The target was an archaeal Nmd3 N-terminal domain-containing protein.

Target sequence: MSKLSRSKDYFEAILQVRPKDKEVLDFIKKQVEKRENEWIAKQEELKYGVDLYISSRKFAVILGRKLKKNFGGELKITKSIFTRDRQTSKNVYRVTVLFRIKSE

Starting antibody Fv: VH: EVQLVESGGGLVQPGGSLRLSCAASGFTFSDYEMNWVRQAPGKGLEWVGEIFSEESGSTTHYAESVKGRFTISRDDSKNSLYLQMNSLKTEDTAVYYCAREVETVWTDDGNYRYIIPWGQGTTVTVSS VL: DIVMTQTPLSLSVTPGQPASISCKSSQSVLDDDGDLTLNWVLQKPGQSPQRLIYEASNRASGVPDRFSGSGSGTDFTLKISRVEAEDVGVYYCMQYVSRLTFGQGTKLEIK

Predicted complex (target, then binder):
């Protein structure tokens, strides 16, 4: 299914920020705003951080790498099978990008 | 550490039933698609079926050779995968493995990839 | 279904000599992210299958560097540069771009 036919509730990836940090979140939101066909489908506040649900897998990976470059810290990227496309019979993946902020 | 442990195998007569279990640990079981794979004596690996995560609707698919006779289910609260086998035939004799398909993990201290183990298997023998 | 075809089905190798196993898929195993969804697994005698190579060319943790994988969309090769006694077993290729399918297996023996 193309992005042109998808609602803004659609997501393929979860960008996890640990712990919550306003500067990091503001940076992410600015990066998303620069892209015409990318969005944050939802934001989930947790005790230990924030989860941002990202429109595409590739963009979530780009965001994670930019976070590492601009803030340091630790980055972990996991890709796994989420579902199967009924028309193509191909697996559809989900990506989780975990960014841990270091205090130093 | 990721672990998958199958149980419930045994000797059963044709037409009988058997329920296999797979206990998972070391990962968030509820997030993952799971598979059953079997291997008849002296033969290669054969996919039996799969079940997707609850978030993906817990959808199941089966190999044609077992469709209508086998049912895959999961209990995420117990980190367990199940295979209910009914109307068993002698050709169902095999070692049964549960498996989580590949998860690719990357970390910034190098290309870190962890192996998702297959279980040790549980043996089902169908004979009169 | 995607049919995986391995050649040869049996291989007898003098210790220290190279071995090569071919796997061909009936359809591309390249996913939408550009990743090759092809693994090689080894089943040693009396053991469950163990992952050897993932995404066509990457060695799993603990796999010696004498094992290498290569290939593209439908044609894949596993090479062992110097076969050792511990390498005996059955090698399977498998794909996961769709529901799992396996090659027939290649039995490696020492002669």
């Amino acid at each position: 299914m193309s992005k042109l036919s998808r609602s803004k509730d659609y997501f393929e990836a979860i960008l996890q920020v640990r712990p919550k940090d306003k500067e990091v979140l503001d940076f992410i939101k600015k990066q998303v705003e620069k892209r015409e066909n990318e969005w944050i489908a939802k934001q989930e506040e947790l005790k230990y951080g924030v989860d941002l649900y990202i429109s595409s897998r590739k963009f979530a990976v780009i965001l994670g790498r930019k976070l590492k470059k601009n803030f340091g810290g630790e980055l972990k990227i996991t890709k796994s099978i989420f579902t199967r496309d009924r028309q193509t019979s191909k697996n559809v993946y989900r990506v989780t990008v975990l960014f841990r902020i270091k205090s130093e | 550490e990721v672990q998958l442990v199958e149980s419930g195998g045994g000797l059963v007569q044709p037409g009988g039933s058997l329920r296999l279990s797979c206990a998972a640990s070391g990962f968030t079981f509820s997030d993952y698609e799971m598979n059953w794979v079997r291997q008849a004596p002296g033969k290669g690996l054969e996919w039996v079926g799969e079940i997707f995560s609850e978030e993906s609707g817990s959808t199941t698919h089966y190999a044609e050779s077992v469709k209508g006779r086998f049912t895959i289910s999961r209990d995420d609260s117990k980190n367990s995968l199940y295979l209910q086998m009914n109307s068993l035939k002698t050709e169902d004799t095999a070692v049964y493995y549960c498996a989580r398909e590949v998860e690719t993990v990357w970390t910034d201290d190098g290309n870190y990839r962890y192996i998702i183990p297959w279980g040790q298997g549980t043996t089902v023998t169908v004979s009169s | 279904d995607i049919v995986m075809t391995q050649t040869p089905l049996s291989l007898s190798v003098t210790p220290g000599q190279p071995a090569s196993i071919s796997c061909k898929s009936s359809q591309s195993v390249l996913d939408d992210d550009g990743d090759l969804t092809l693994n090689w697994v080894l089943q040693k005698p009396g053991q469950s299958p163990q992952r050897l190579i993932y995404e066509a060319s990457n060695r799993a943790s603990g796999v010696p560097d004498r094992f290498s994988g290569s290939g593209s969309g439908t044609d894949f090769t596993l090479k062992i540069s110097r076969v050792e006694a511990e390498d005996v077993g059955v090698y399977y290729c498998m794909q996961y771009v769709s529901r799992l399918t396996f090659g027939q297996g290649t039995k490696l023996e020492i002669k």

Every structure and every effect on binding described here came from computation, and none was measured experimentally.

The first variant was VH V102→P/VL R99→P (each chain is numbered sequentially). In the starting design, its parent, the valine only grazed target K79 and the arginine target R84. The variant scored below the parent. VL P99 rested against target R84, but VH P102 held no steady contact, and other binder residues lost packing on target S80 and hydrogen bonds to T83 and N91. The prolines may have shifted the loops, although their effects could not be separated.

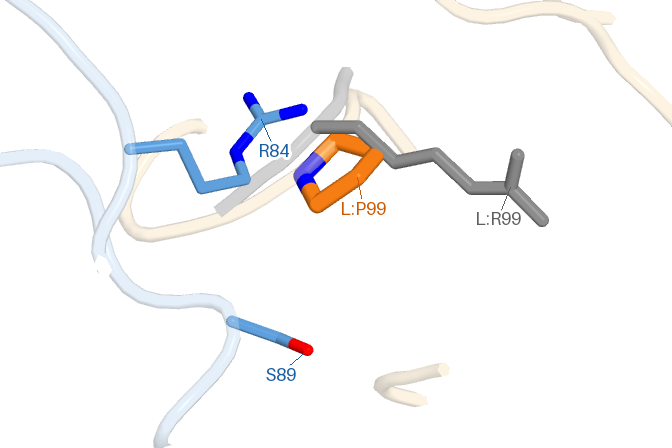
VL R99→P beside target R84 and S89, with the old side chain in gray, the new one in orange and target residues in blue. The close-ups each come from a single predicted structure, whose polar contacts are dashed; some don't hold up in repeat predictions, and the text doesn't count them.

VH T104→S altered a CDR-H3 residue whose backbone was hydrogen-bonded to that of target K79. The modelled interaction was essentially unchanged, and the parent was retained. Although VH E101 lost its packing on target I81, serine kept the backbone bond, which apparently did not need the threonine methyl group.

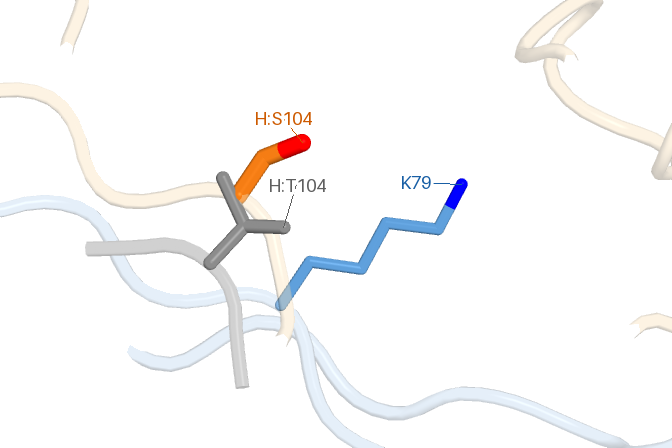
VH T104→S next to target K79.

VH E101→A shortened the CDR-H3 glutamate that lay against target I81. This variant was a better predicted binder and became the parent. Alanine still touched the isoleucine, while VL V97 lost its packing on target K90. A small nonpolar group probably suited this hydrophobic neighbour better than a carboxylate, which is costly to withdraw from water.

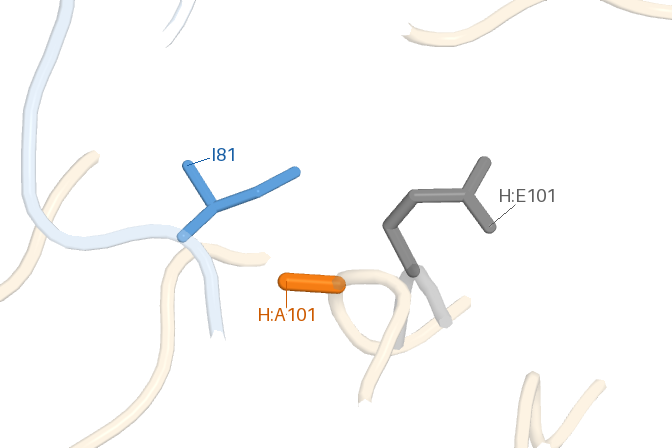
VH E101→A next to target I81.

In CDR-H2, VH E50→Q replaced the salt-bridge partner of target R84 with its neutral amide. The modelled interaction weakened. Glutamine still reached the arginine, but only through a hydrogen bond. Because the side chains are nearly the same size, the charge was the likely source of glutamate's advantage.

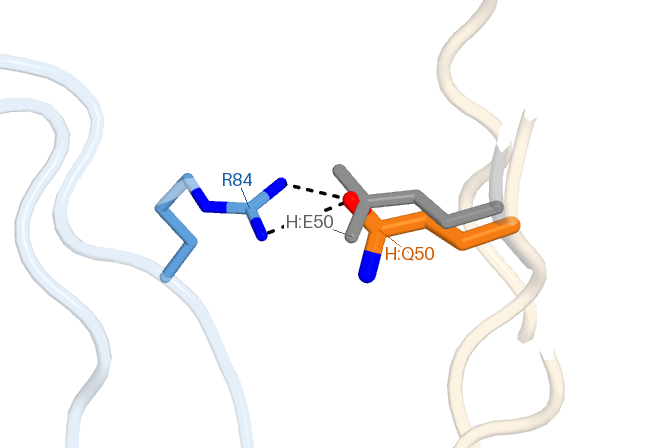
VH E50→Q with target R84.

VH Y32→N/VL Y96→W changed a CDR-H1 tyrosine that brushed target S80 and a CDR-L3 tyrosine whose backbone hydrogen-bonded to target N91 and Y93. The variant scored level with the parent and was not adopted. VH N32 remained peripheral. VL W96 packed against target K79 and Y93 and kept the bond to N91 but not to Y93, so gains and losses may have cancelled.

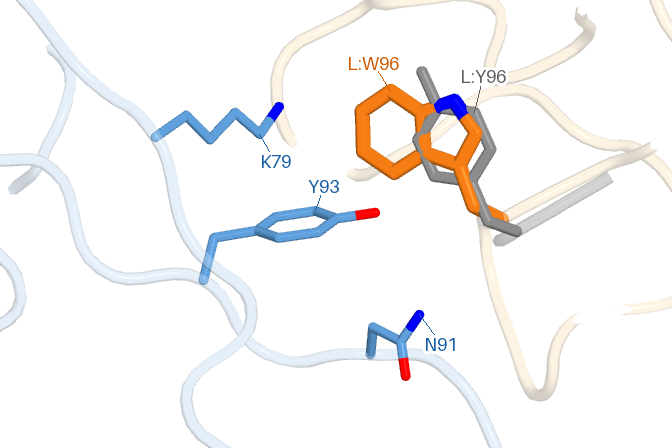
VL Y96→W among target K79, N91 and Y93.

VH S56→F replaced a CDR-H2 serine that lay against target F82 and hydrogen-bonded to its backbone and to T83. The result was a far poorer predicted binder. Phenylalanine packed against the same target residues without the hydrogen bonds, and its ring was probably too bulky for a position so close to the target strand.

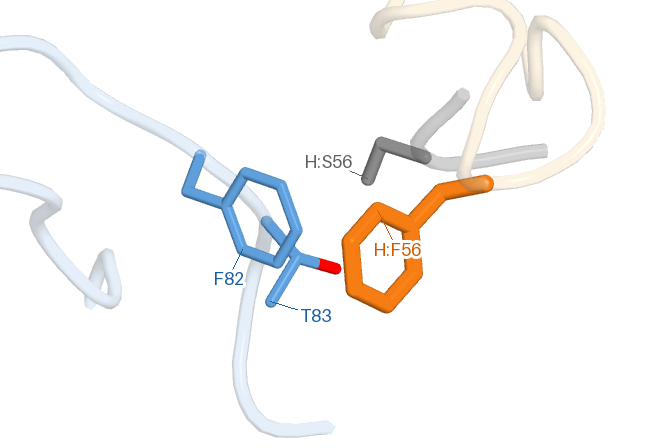
VH S56→F beside target F82 and T83.

VL D33→N/VL V97→E neutralized a CDR-L1 aspartate that formed salt bridges with target R57 and K79, and placed an acid where valine's backbone paired with that of target N91. The modelled interaction became much weaker. VL N33 retained only a glancing contact with target R57. New contacts appeared, including salt bridges from VL E97 to target K90 and from VL D32 to target R57. The likeliest reading was that these could not replace the charge pairing of VL D33, although neither mutation was tested alone.

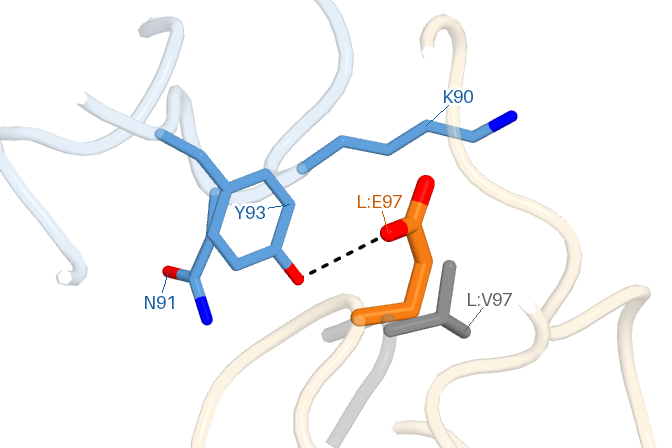
VL V97→E near target K90, N91 and Y93.

VH S56→A/VH V102→P changed the serine bonded to target F82 and T83, together with a valine that skimmed target K79, S80 and I81. This variant scored above the parent, and both mutations were carried forward. VH A56 packed against target F82, and VH P102 against target I81. The serine's hydrogen bonds were thus dispensable here, which pointed to size as the problem with phenylalanine. Proline may also have steadied CDR-H3, but the gain could not be assigned to either mutation.

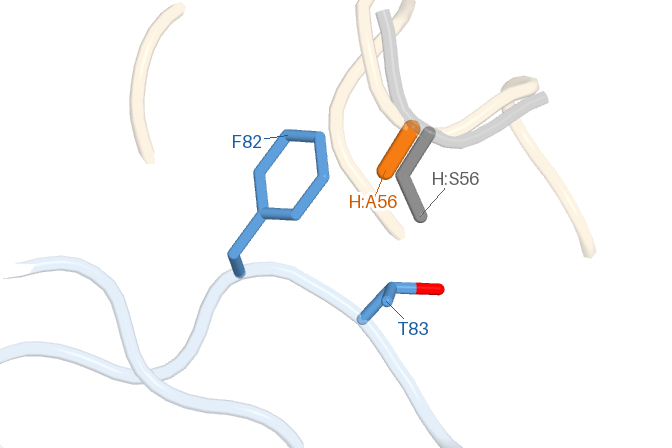
VH S56→A beside target F82 and T83.

VL T37→L/VL R99→P involved marginal contacts, the threonine's with target Y93 and the arginine's with target R84 and S89. The pair gave a poorer predicted binder. Leucine settled against target Y93 and proline against target R84, while VL D31 lost its packing on the same tyrosine. The leucine may have displaced this neighbour, but the contacts offered no firm explanation.

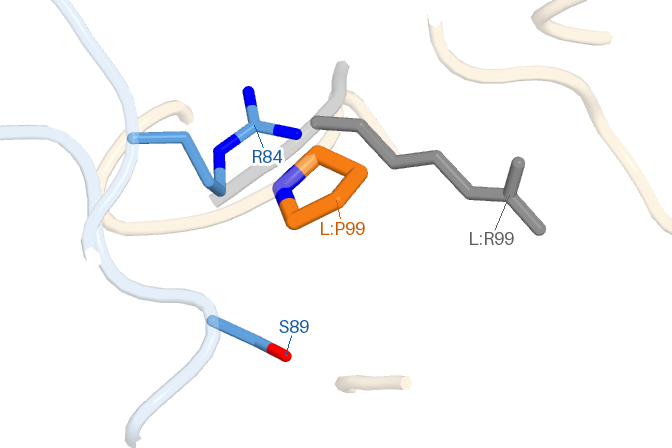
VL R99→P near target R84 and S89.

VL D31→F put an aromatic ring in place of an aspartate that formed a salt bridge with target K79 and leaned on Y93. It scored below the parent. The ring packed against target N91 and Y93, but the bridge was gone, as was that from VL D33 to target R57. Added nonpolar contact seemed a poor exchange for charge at this basic patch.

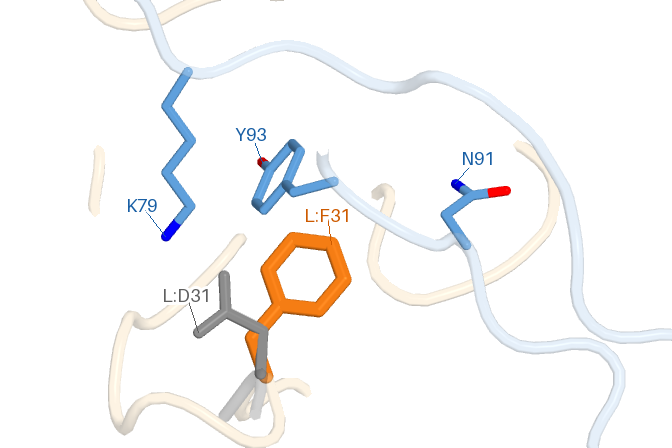
VL D31→F among target K79, N91 and Y93.

VL L30→V trimmed a leucine that scarcely reached target K90. Predicted binding stayed about the same, and the parent was kept. Valine made no lasting contact with the target, consistent with a position that contributed little to the interface.

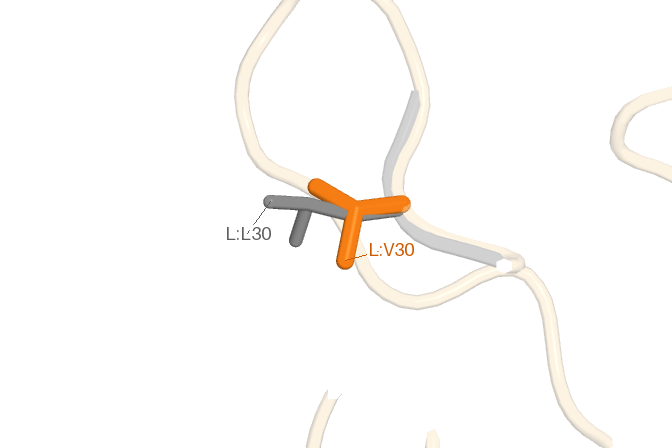
VL L30→V, with no target residue close enough to be drawn.

The next variant was VH F52→I/VH V105→F/VL D33→N. In the parent, the phenylalanine lay across target F82, T83 and R84, the valine touched target K76, and the aspartate paired with target R57 and K79. The variant scored far below the parent. It could not be placed reliably on the target, so no new contacts could be read. Neutralizing VL D33 was again a plausible cause, but either VH mutation could have contributed.

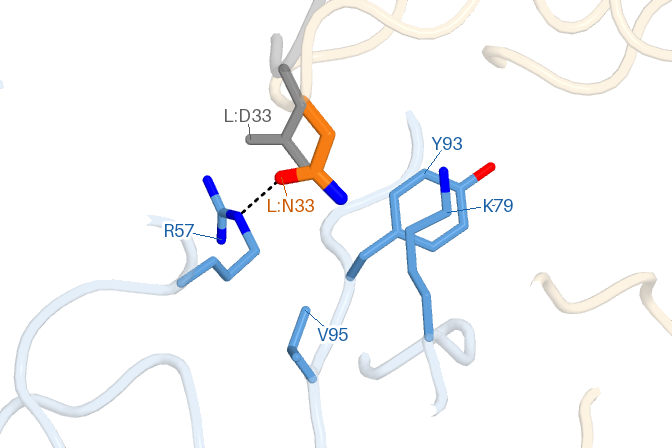
VL D33→N with target R57, K79, Y93 and V95.

VL V97→D/VL R99→P changed the valine paired by its backbone with target N91 and the arginine at the fringe of target R84 and S89. The modelled interaction was about as strong as before, and the parent stayed. VL D97 kept the backbone bond and added a salt bridge to target K90 and a hydrogen bond to Y93. VL P99 met target R84, while VL S98 lost its bond to target N91. The proline, which never appeared in an improved variant, may have offset a gain from the aspartate.

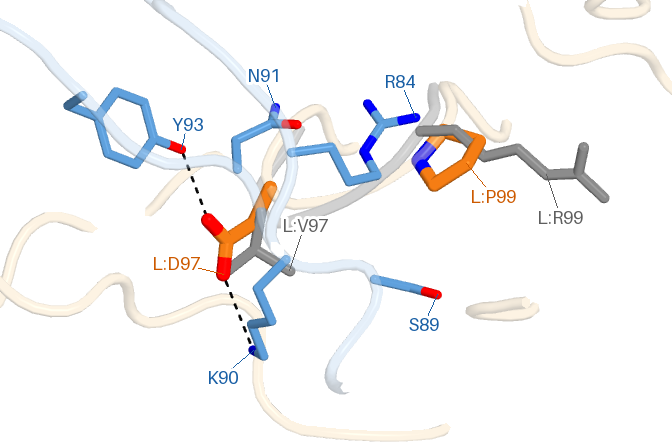
VL V97→D/VL R99→P with target R84, S89, K90, N91 and Y93.

VH T104→S/VH D108→S/VL V97→Y altered residues whose backbones paired with those of target K79, L75 and N91, respectively. The aspartate also packed against target K68, E74 and L75 and formed a salt bridge with K68. The modelled interaction grew stronger, and this variant became the parent. The backbone pairing survived throughout. VH S108 held on to target L75 but gave up K68 and E74, VL Y97 lay against target K90, and VH V105 gained contact with target T78. Since VH T104→S alone had been neutral in an earlier parent, the benefit probably arose from one or both of the other mutations.

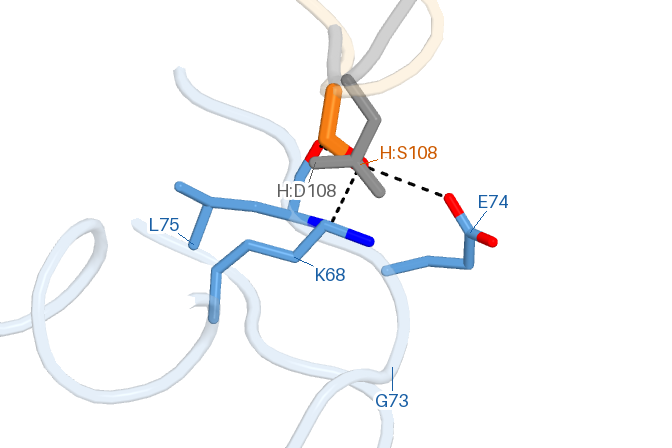
VH D108→S near target K68, G73, E74 and L75.

VH E103→L/VH S104→T/VL D33→K replaced a glutamate resting on target T78 and S80, restored the threonine opposite target K79, and reversed the charge paired with target R57 and K79. This was a much poorer predicted binder. Leucine kept only the contact with target S80, threonine preserved the backbone bond, and VH P102 and VH T107 lost their packing. VL K33 formed a salt bridge with target E12 but sat close to R57. Repulsion there was a likely contributor, as every variant lacking VL D33 scored far below its parent, though always with other mutations present.

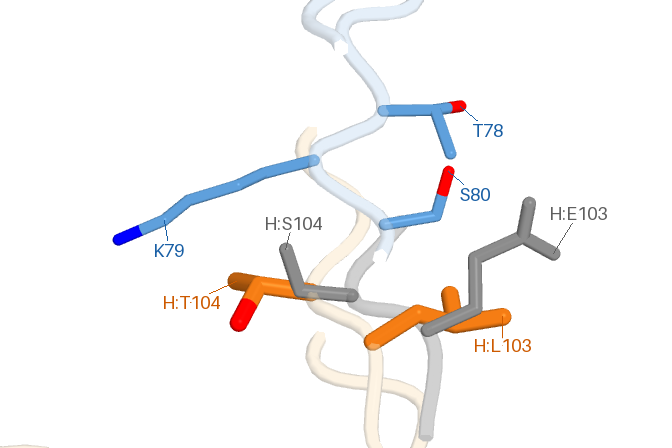
VH E103→L/VH S104→T along target T78, K79 and S80.

VH T107→S/VL S98→R changed a threonine lying against target K76 and a serine whose backbone bonded to target N91. The modelled interaction weakened sharply. VH S107 only brushed target L75 and K76, while VL R98 exchanged the N91 bond for one to the backbone of target T88 and packed against S89 and K90. VH R113 also came near target K76. Lost packing and positive charge near target lysines may both have mattered.

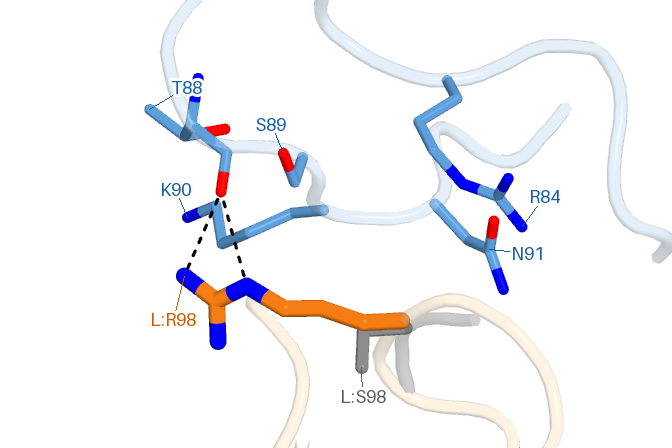
VL S98→R among target R84, T88, S89, K90 and N91.

VH S104→H enlarged the residue paired with the backbone of target K79. The variant scored below the parent. Histidine kept that bond, and VL D31 regained packing on target Y93, but VH V105 lost contact with target T78 and VL Y96 lost its bond to target Y93. As serine and threonine had been interchangeable, the larger ring probably disturbed its surroundings.

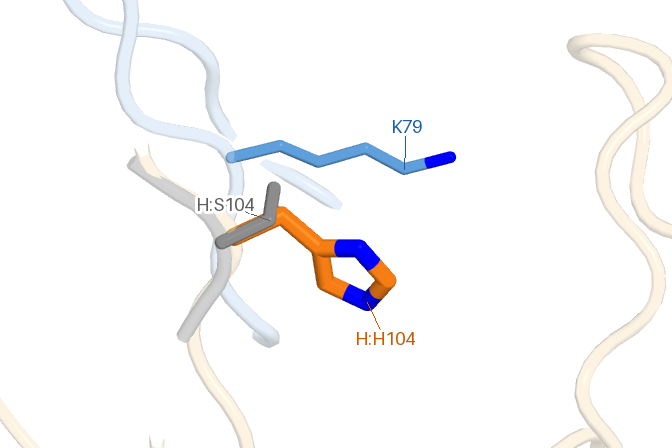
VH S104→H next to target K79.

The best design overall carried VH S56→A/E101→A/V102→P/T104→S/D108→S and VL V97→Y. It was a far better predicted binder than the starting design, and its interface was modelled with confidence.

Final sequence: VH: EVQLVESGGGLVQPGGSLRLSCAASGFTFSDYEMNWVRQAPGKGLEWVGEIFSEEAGSTTHYAESVKGRFTISRDDSKNSLYLQMNSLKTEDTAVYYCARAPESVWTSDGNYRYIIPWGQGTTVTVSS VL: DIVMTQTPLSLSVTPGQPASISCKSSQSVLDDDGDLTLNWVLQKPGQSPQRLIYEASNRASGVPDRFSGSGSGTDFTLKISRVEAEDVGVYYCMQYYSRLTFGQGTKLEIK

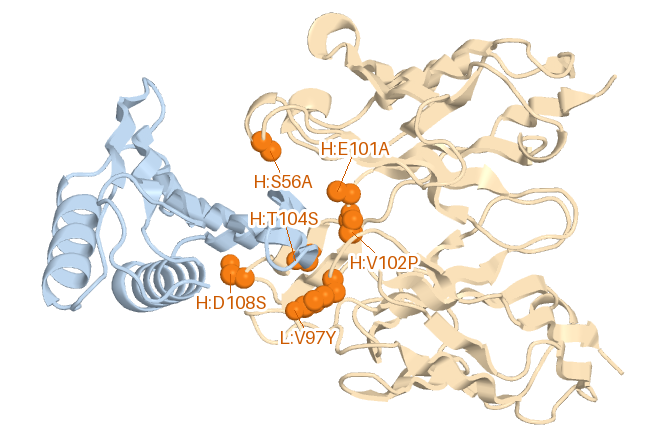
The final complex, with the target in pale blue, the binder in pale orange and side chains that differ from the start as orange spheres.

The predictions favored a binder whose CDR-H3 ran along the target strand, with VH S104, W106 and S108 pairing through their backbones with target K79, I77 and L75. Serine or threonine suited VH 104, and compact nonpolar residues at VH 101 and 102 suited target I81. In CDR-H2, the favored arrangement had a small residue at VH 56, with VH F52 lying across target F82 to R84. CDR-L3 held target N91 through its backbone, with tyrosine at VL 97 covering target K90.

The predictions also favored acids facing the target's basic residues, namely VH E50 at R84 and the VL D31, D33 and D35 cluster at K79 and R57, whereas the salt bridge to target K68 was dispensable. They argued against removing the charge at VH 50, VL 31 or VL 33, against bulky rings at VH 56 or 104 and, less certainly, against arginine at VL 98 or proline at VL 99.